The target was a bacterial cytidine deaminase: MSESDSTISLTLPALSIPDTSQETDSGRLVIPGQSIPEKRISIQPSLVADLRGLAREAAKSAYCPYSRFHVGAALVMADDPQSRLFSGCNVENASYGGTVCAERNAIFSAAAAGFRRLGVILVSTVDSLNGPVGDRSPCGICRQVIREFADERTLIVIDAGDEGLLGNVLDIDRLLPWGFQLEKS

The starting binder was a nanobody, numbered sequentially along its chain: EVQLVESGGGLVKPGGSLRLSCAASGFTFSDYTMAWFRQAPGKEREFVSAITRLGKTQYVDSVKGRFTISRDNAKNSLYLQMNSLRAEDTAVYYCAADRFELVTVDFFEYWGQGTLVTVSS

Folding the sequences together gives this model.
């Protein structure tokens, strides 16, 4: 039966916080708010479940002798006509700056295969699946790497251990507000 | 100029069938994912179905088994066969096109003007 390929629609809610400002003798200071419009998204729960299974499996291969913190990631690229799934796990280094997160390993594997447009990425922090979503979410470096391959169509799913919860869904603007970008040549 | 022109809408009784068509021009049709969206009165536009350039399909759960998306690249045309129609299928149906191979959002590069489908006794 093909019912597993069904697509559902969800809404990422808007965030609308106005700027505030203060005049001083030296000029005006502004505390920027946020203006993120709502976004209707479409997602296949079966794809999310497949990515979750692959990410959790990849986490078993994590090389993490320093933290003992296992992370897996799995993704599909929006420009891959074969819809291949890529995965990765964290690989730590004694020089901590040499550590590569699961998200980056998975993305770099897809990039090496020739793809450039991230479709859906799921991150599984298998040792903390019952924690708050922030603790289960990508680190800052990984958020910036996700942004490099993301656009307004990209979905990020954060795995969770709660029974019946398939995951928390975000887009890149919600994951990394004020993300850094350079013009591409 | 890109154009997507829907046709085939109309009035039909519950349990009936309609076939929608979308004629595309102004772009390389075979390089695009094609989709149908619909908007019922007073509701948000919603995803109905998509077909990638290699023929992989997606359907919203409420239409799966009743609706069939297809494409004919030689005719630059997209189709939606709608069977076992229900009152809740009443909506304006829109053709859309984009270059991605996976539909994750309702934002598409190109949109048609829509064709009305009314399912009523």
């Amino acid at each position: 039966m093909s019912e597993s390929d069904s697509t559902i629609s969800l809404t990422l809610p808007a965030l609308s916080i106005p700027d505030t400002s203060q005049e001083t003798d030296s000029g005006r200071l502004v505390i920027p708010g946020q203006s993120i419009p709502e976004k209707r998204i479409s997602i296949q729960p079966s794809l999310v479940a497949d990515l979750r299974g692959l990410a959790r499996e990849a986490a078993k291969s994590a090389y993490c002798p320093y933290s003992r913190f296992h992370v897996g990631a799995a993704l599909v690229m929006a420009d891959d006509p074969q819809s291949r799934l890529f995965s990765g796990c964290n690989v730590e280094n004694a020089s901590y700056g040499g550590t590569v997160c699961a998200e980056r390993n998975a993305i770099f594997s897809a990039a090496a295969a020739g793809f450039r447009r991230l479709g859906v990425i799921l991150v599984s922090t298998v040792d903390s699946l019952n924690g708050p979503v922030g603790d289960r979410s990508p680190c800052g470096i990984c958020r910036q790497v996700i942004r490099e391959f993301a656009d307004e169509r990209t979905l990020i799913v954060i795995d969770a251990g709660d029974e019946g919860l398939l995951g928390n869904v975000l887009d890149i603007d919600r994951l990394l507000p004020w993300g850094f970008q350079l013009e591409k040549s | 100029e890109v154009q997507l022109v829907e046709s085939g809408g109309g009035l039909v009784k519950p349990g009936g069938s309609l076939r929608l068509s979308c004629a595309a021009s102004g772009f390389t049709f075979s390089d695009y994912t094609m989709a149908w969206f619909r908007q019922a009165p007073g509701k948000e536009r919603e995803f109905v179905s998509a077909i990638t350039r290699l023929g992989k399909t997606q359907y919203v759960d409420s239409v799966k088994g009743r609706f069939t998306i297809s494409r004919d690249n030689a005719k630059n045309s997209l189709y939606l066969q709608m069977n076992s129609l229900r009152a809740e299928d009443t909506a304006v149906y829109y053709c859309a096109a984009d270059r991605f191979e996976l539909v994750t959002v309702d934002f598409f590069e190109y949109w048609g003007q829509g064709t009305l489908v009314t399912v009523s006794s």

All structures here were computed rather than measured, and every statement about binding is a prediction drawn from the modelled interface.

The first step put asparagine in place of Phe100, in the binder's CDR3, and was predicted to improve binding. The phenylalanine had rested against the target's Arg153, whereas the asparagine lay against Ala78 and hydrogen-bonded to Arg117. Elsewhere, the binder's Leu102 gained contact with target Gly119, while its Lys56 lost a hydrogen bond to target Ser83 and its Lys64 lost packing against target Ser2. A small amide that can accept a hydrogen bond probably suited these arginine-bearing loops better than a ring did. The change was kept.

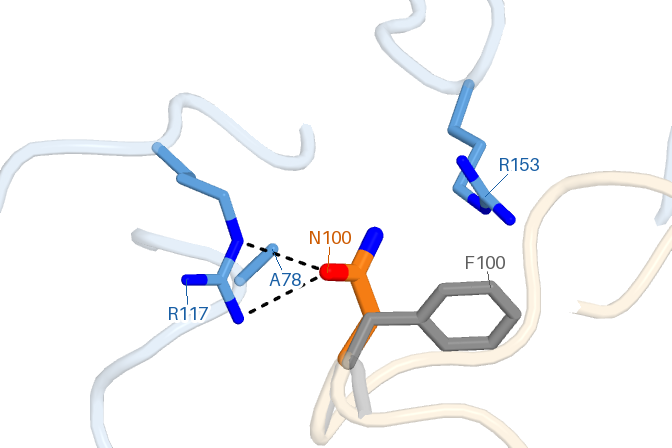
Asparagine (orange) in place of Phe100 (gray), with the target's Ala78, Arg117 and Arg153 in blue. In every panel, a dashed line is a polar contact in that particular model; some don't hold up in repeat predictions, and the text doesn't count them.

Next came glutamine in place of Arg53 in CDR2, together with glycine in place of Phe107 in CDR3. Predicted binding was sharply reduced, and both were dropped. Arg53 had leaned on the target's Pro81, and Phe107 had covered its Lys39, Glu152 and Arg153. The variant could not be placed reliably on the target. Stripping away the ring and loosening the CDR3 backbone is a plausible cause, although neither change was tested alone.

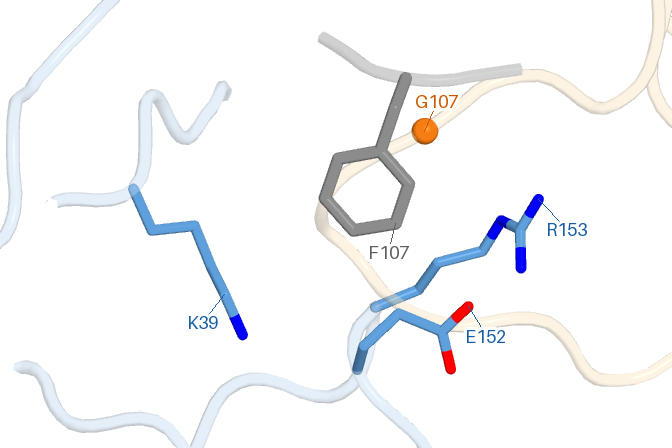
Glycine in place of Phe107, laid onto the earlier design's pose beside the target's Lys39, Glu152 and Arg153.

With asparagine in place of Glu101 in CDR3, the modelled interaction got stronger. Both residues paired backbone to backbone with the target's Ala78 and lay against Asp80 and Pro81, but the asparagine also used its side chain to hydrogen-bond to the Ala78 backbone. The binder's Leu102 shifted its contact from target Gly119 to Ala78. The added bond may have helped, as may removing a negative charge beside the target's Asp79 and Asp80. Asn101 joined Asn100 in the best design so far.

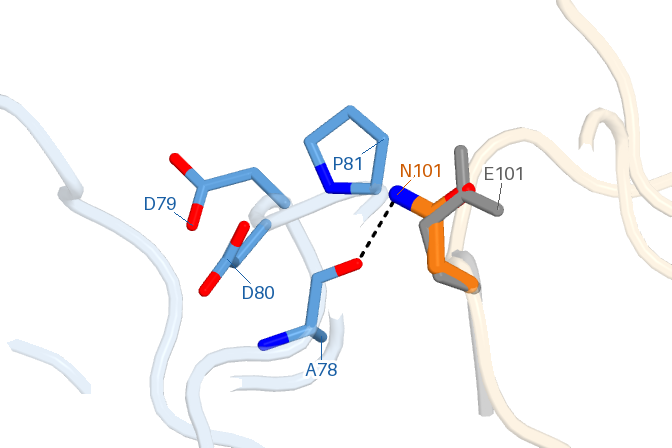
Asparagine in place of Glu101, with the target's Ala78, Asp79, Asp80 and Pro81.

Tyrosine in place of Gln58, in CDR2, left predicted binding about the same. The glutamine had hydrogen-bonded to the target's Thr7 and touched Gln44; the tyrosine gave up that bond and lay against both Asp5 and Gln44. In CDR3, Leu102 regained target Gly119, and the backbone of Val103 bonded to target Gln44. The gains and the loss seemed to cancel, and the tyrosine was not carried forward.

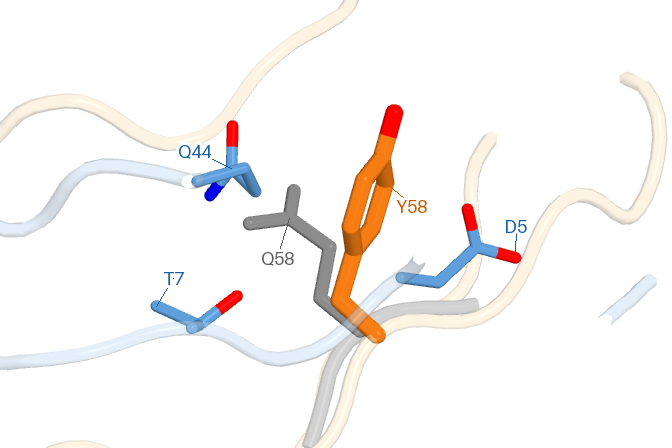
Tyrosine in place of Gln58, with the target's Asp5, Thr7 and Gln44.

The following step put phenylalanine in place of Gln58 and threonine in place of Tyr59, giving what was expected to be a stronger binder. Phe58 lost the glutamine's bond to target Thr7, but lay against Asp5 and Gln44 and bonded through its backbone to Ser4. Thr59 kept the tyrosine's backbone pairing with target Thr7, extended it to Asp5, and hydrogen-bonded to Ser4. Nearby, the binder's Thr57 also bonded to Ser4, and its Lys56 formed a salt bridge with Asp5. This closer pairing of CDR2 with the target's N-terminal strand probably explained the gain, though neither change could be credited alone. Both were kept.

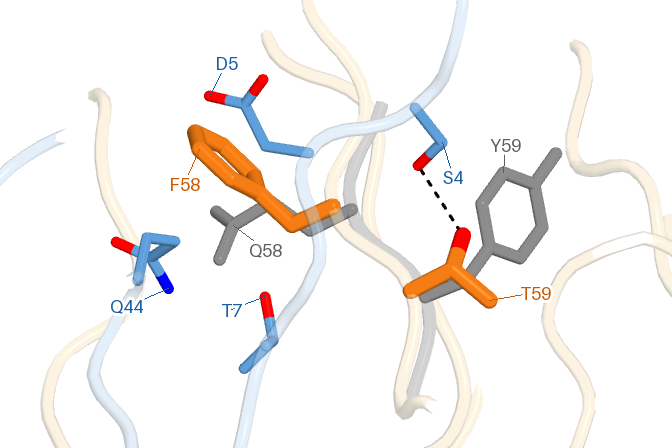
Phenylalanine in place of Gln58 and threonine in place of Tyr59, with the target's Ser4, Asp5, Thr7 and Gln44.

Glutamine in place of Leu102, in CDR3, made the nanobody far less likely to bind, by the model. The leucine had nestled against the target's Ala78 and Gly119, and without it no dependable arrangement of the complex emerged. Those small residues apparently offered a nonpolar seat, where an amide would shed water without finding good partners. Leu102 stayed.

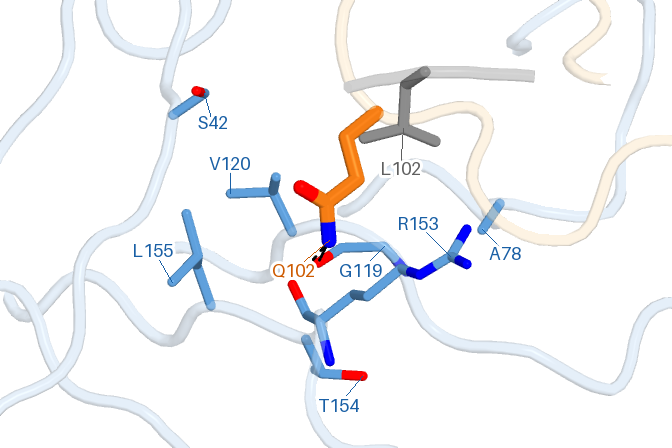
Glutamine in place of Leu102, with target residues including Ala78, Gly119, Val120 and Leu155.

Lysine in place of Arg53 and valine in place of Leu54, both in CDR2, made no appreciable difference to predicted binding. Both positions still met the target's Pro81, although the shorter valine no longer reached Gln82, and the binder's framework Lys64 picked up contact with target Ser4. The changes preserved charge and hydrophobic character, which seemed sufficient around this proline. Neither was retained.

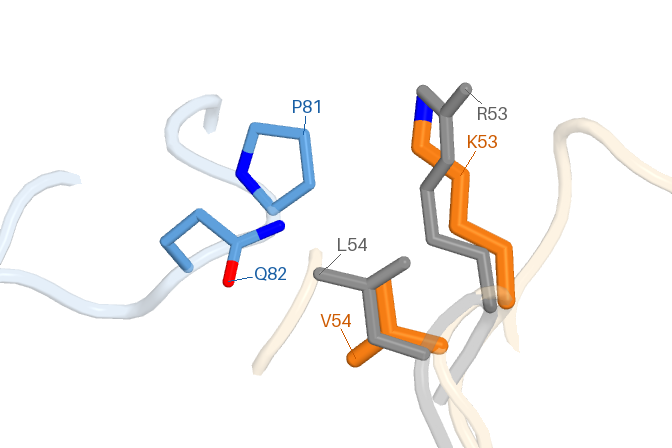
Lysine in place of Arg53 and valine in place of Leu54, with the target's Pro81 and Gln82.

In CDR3, serine in place of Asn100 was combined with isoleucine in place of Thr104. The pair was predicted to impair binding severely and was set aside. Asn100 had bonded to the target's Arg117. Thr104 had paired with the backbone of target Ser42, touched Leu155 and offered its hydroxyl to the backbone of Arg153. Serine may have been too short to reach its partner, and isoleucine has no hydroxyl, but the variant's placement was too uncertain to show either effect.

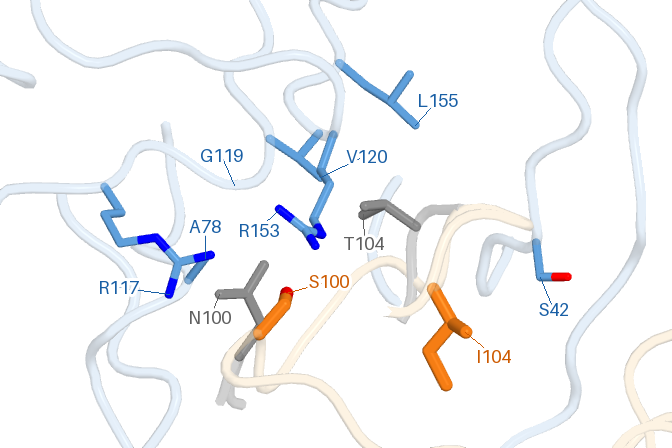
Serine in place of Asn100 and isoleucine in place of Thr104, with target residues including Ser42, Ala78, Arg117, Arg153 and Leu155.

When serine was put in place of Asp98, also in CDR3, the modelled interaction got much weaker. The aspartate had formed a salt bridge with the target's Arg153, and the serine variant found no convincing position on the target. A short, neutral side chain cannot replace that charge pairing, so the bridge was probably an anchor for the loop. Asp98 remained.

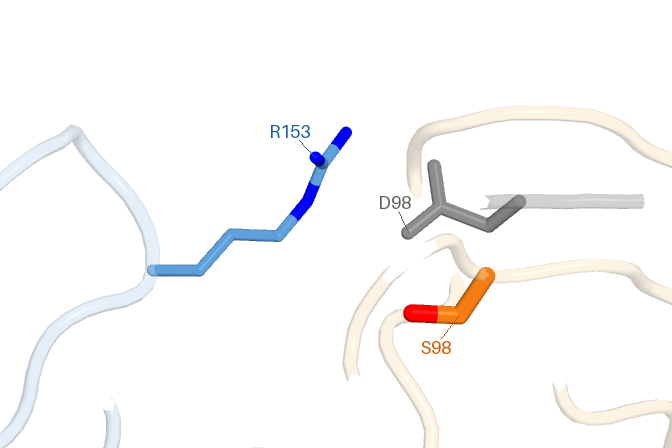
Serine in place of Asp98, with the target's Arg153.

Back in CDR2, leucine in place of Phe58 reduced predicted binding. Leucine still touched the target's Gln44, but lost the contact with Asp5 and the backbone bond to Ser4. The bond from the binder's Val103 backbone to Gln44 also disappeared. Phenylalanine and tyrosine had each spanned Asp5 and Gln44, suggesting that a broad, flat ring fitted here better than a branched aliphatic group. The best design so far kept Phe58.

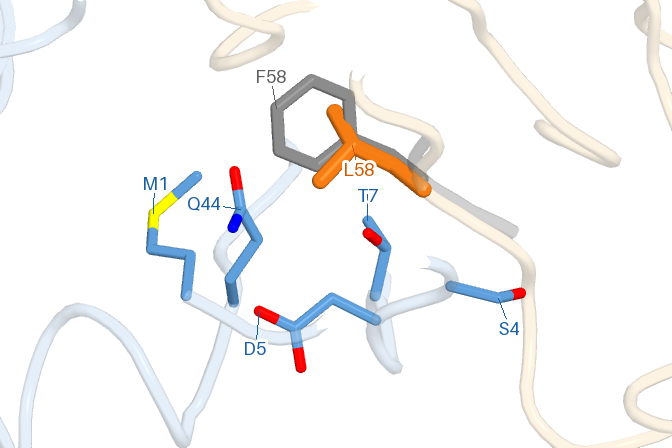
Leucine in place of Phe58, with target residues including Ser4, Asp5, Thr7 and Gln44.

Leucine in place of Thr57 in CDR2 came with glycine in place of Val105 in CDR3, and predicted binding was improved. Leu57 kept the backbone pairing with target Asp5 and still lay against Ser4, but lost the threonine's hydrogen bonds to that serine. Val105 had rested on target Arg153, whereas the glycine only grazed Arg40, Ile41 and Ser42. These contacts did not explain the gain, nor could it be assigned to either change. Both were carried forward.

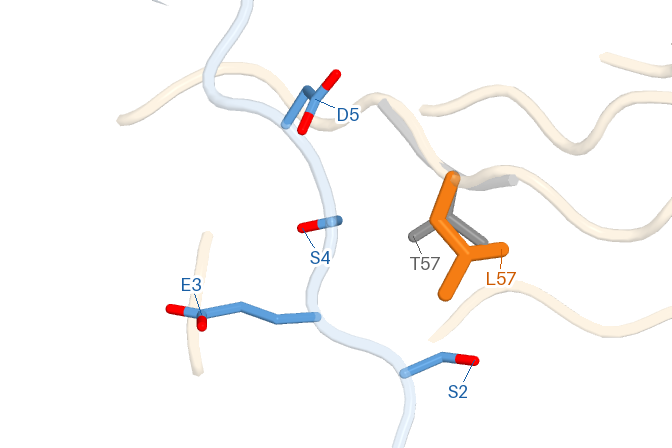
Leucine in place of Thr57, with the target's Ser2, Glu3, Ser4 and Asp5.

With alanine in place of Leu54 in CDR2 and valine in place of Phe107 in CDR3, the modelled interaction held roughly steady. The leucine had covered the target's Pro81 and Gln82, while alanine scarcely reached Pro81. Valine reproduced the phenylalanine's contacts with target Glu152 and Arg153, including the backbone hydrogen bond to Arg153. Neither large side chain therefore appeared essential in this setting, but the changes were not adopted.

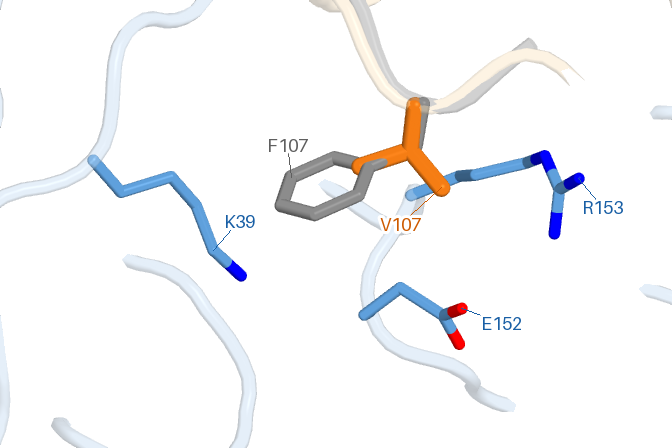
Valine in place of Phe107, with the target's Lys39, Glu152 and Arg153.

Another CDR3 step put tyrosine in place of Arg99 and valine in place of Leu102. Predicted binding was essentially unchanged. Arg99 had only brushed the target's Ala78 and Arg117, and tyrosine made similarly faint contact with Arg117. Val102 stayed against target Ala78 and exchanged Gly119 for Val76. Set beside the glutamine result, this suggested that nonpolar character mattered more at position 102 than exact shape. The best design so far stood.

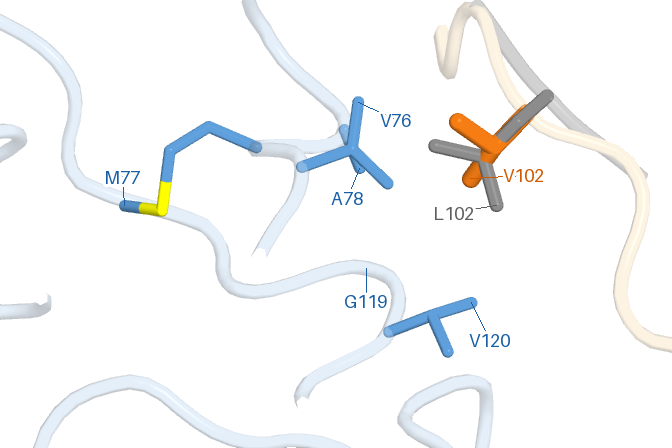
Valine in place of Leu102, with target residues including Val76, Ala78 and Gly119.

Lysine in place of Arg99, on its own, was expected to bind about equally well. Like the arginine, it merely skimmed the target's Ala78 and Arg117, consistent with a side chain that contributed little to the interface. Arg99 was left in place.

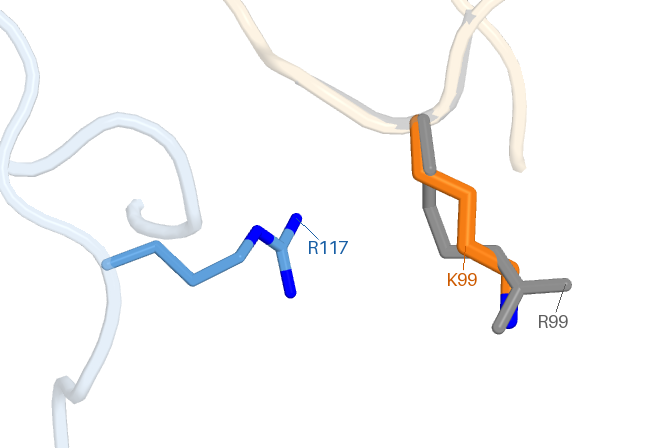
Lysine in place of Arg99, with the target's Arg117.

Serine in place of Phe108, farther along CDR3, was predicted to impair binding greatly. The phenylalanine had made no persistent contact with the target, yet the variant could not be positioned with any certainty, so direct contacts offered no explanation. The ring may have braced CDR3 against the body of the nanobody, holding the loop in shape. The change was discarded.

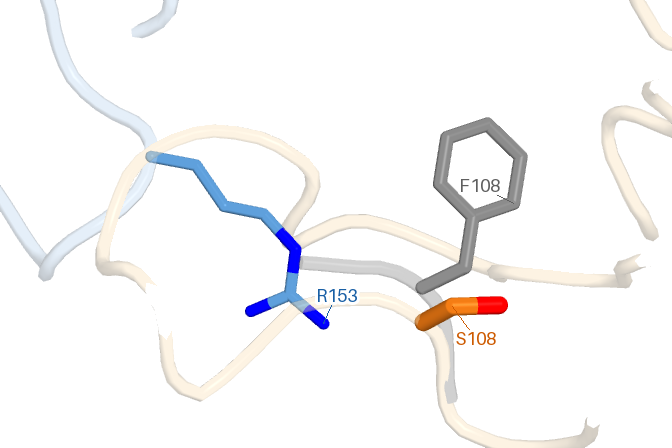
Serine in place of Phe108, laid onto the earlier design's pose with the target's Arg153.

Arginine in place of Asn100 and alanine in place of Glu109, both in CDR3, gave a design expected to be a much weaker binder. Asn100 had touched the target's Ala78 and bonded to Arg117, while Glu109 had only just reached Arg153. The variant's contacts could not be read reliably. Adding a bulky positive residue and removing a negative one near these target arginines could have caused repulsion or crowding, though the two changes were not separated. Neither was kept.

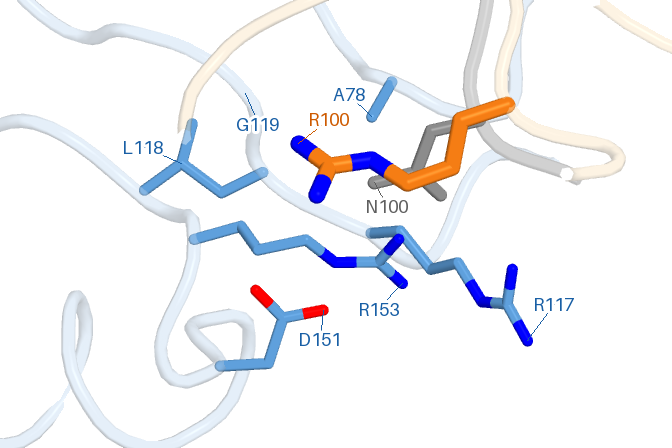
Arginine in place of Asn100, with target residues including Ala78, Arg117 and Arg153.

Asparagine in place of Thr104, in CDR3, weakened the modelled interaction. It preserved the backbone pairing with target Ser42, the bond to the Arg153 backbone and the contact with Leu155, and even added a bond to the Gly119 backbone. The contacts thus did not account for the loss; perhaps the beta-branched threonine better supported the extended backbone needed for strand pairing. Thr104 was retained.

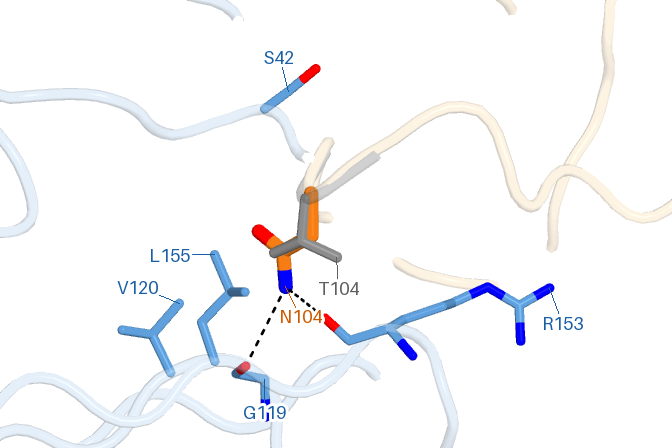
Asparagine in place of Thr104, with the target's Ser42, Gly119, Val120, Arg153 and Leu155.

The best design overall carried Leu57, Phe58 and Thr59 in CDR2 and Asn100, Asn101 and Gly105 in CDR3, and was predicted to bind far better than the starting nanobody.

Its sequence was: EVQLVESGGGLVKPGGSLRLSCAASGFTFSDYTMAWFRQAPGKEREFVSAITRLGKLFTVDSVKGRFTISRDNAKNSLYLQMNSLRAEDTAVYYCAADRNNLVTGDFFEYWGQGTLVTVSS

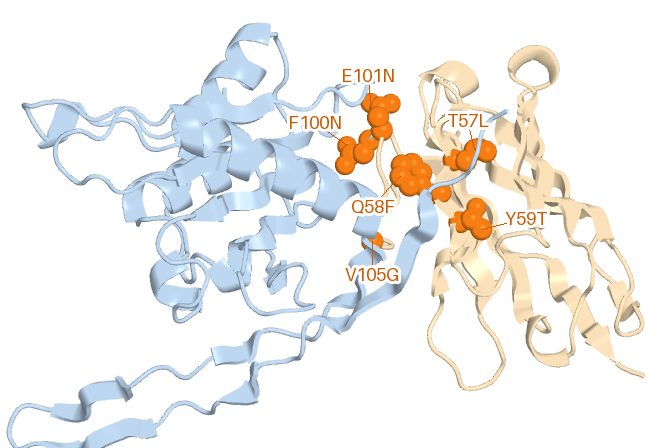
The whole final complex, with the target in pale blue, the binder in pale orange and the side chains that differ from the start as orange spheres.

Taken together, the predictions favored a binder that laid its backbone along the target's strands, with CDR2 against Asp5 and Thr7 and CDR3 against Ser42. In CDR2, the preferred combination was a phenylalanine ring at position 58, spanning target Asp5 and Gln44, and a small hydroxyl-bearing threonine at 59 beside target Ser4, accompanied by the salt bridge from Lys56 to target Asp5. In CDR3, they favored a negative charge at 98 for target Arg153, small neutral amides at 100 and 101 for target Arg117 and the Ala78 backbone, an aliphatic side chain at 102, and threonine at 104. Phe108 was also worth preserving, possibly as support for the loop.

Binder positions 53, 54, 99 and 107 tolerated some substitutions without a predicted gain. The single changes to avoid, by the model, were serine at 98 or 108, a polar glutamine at 102, leucine at 58 and asparagine at 104. Glycine at 107, serine or arginine at 100 and isoleucine at 104 also looked unfavorable, with the caution that each was seen only alongside another change.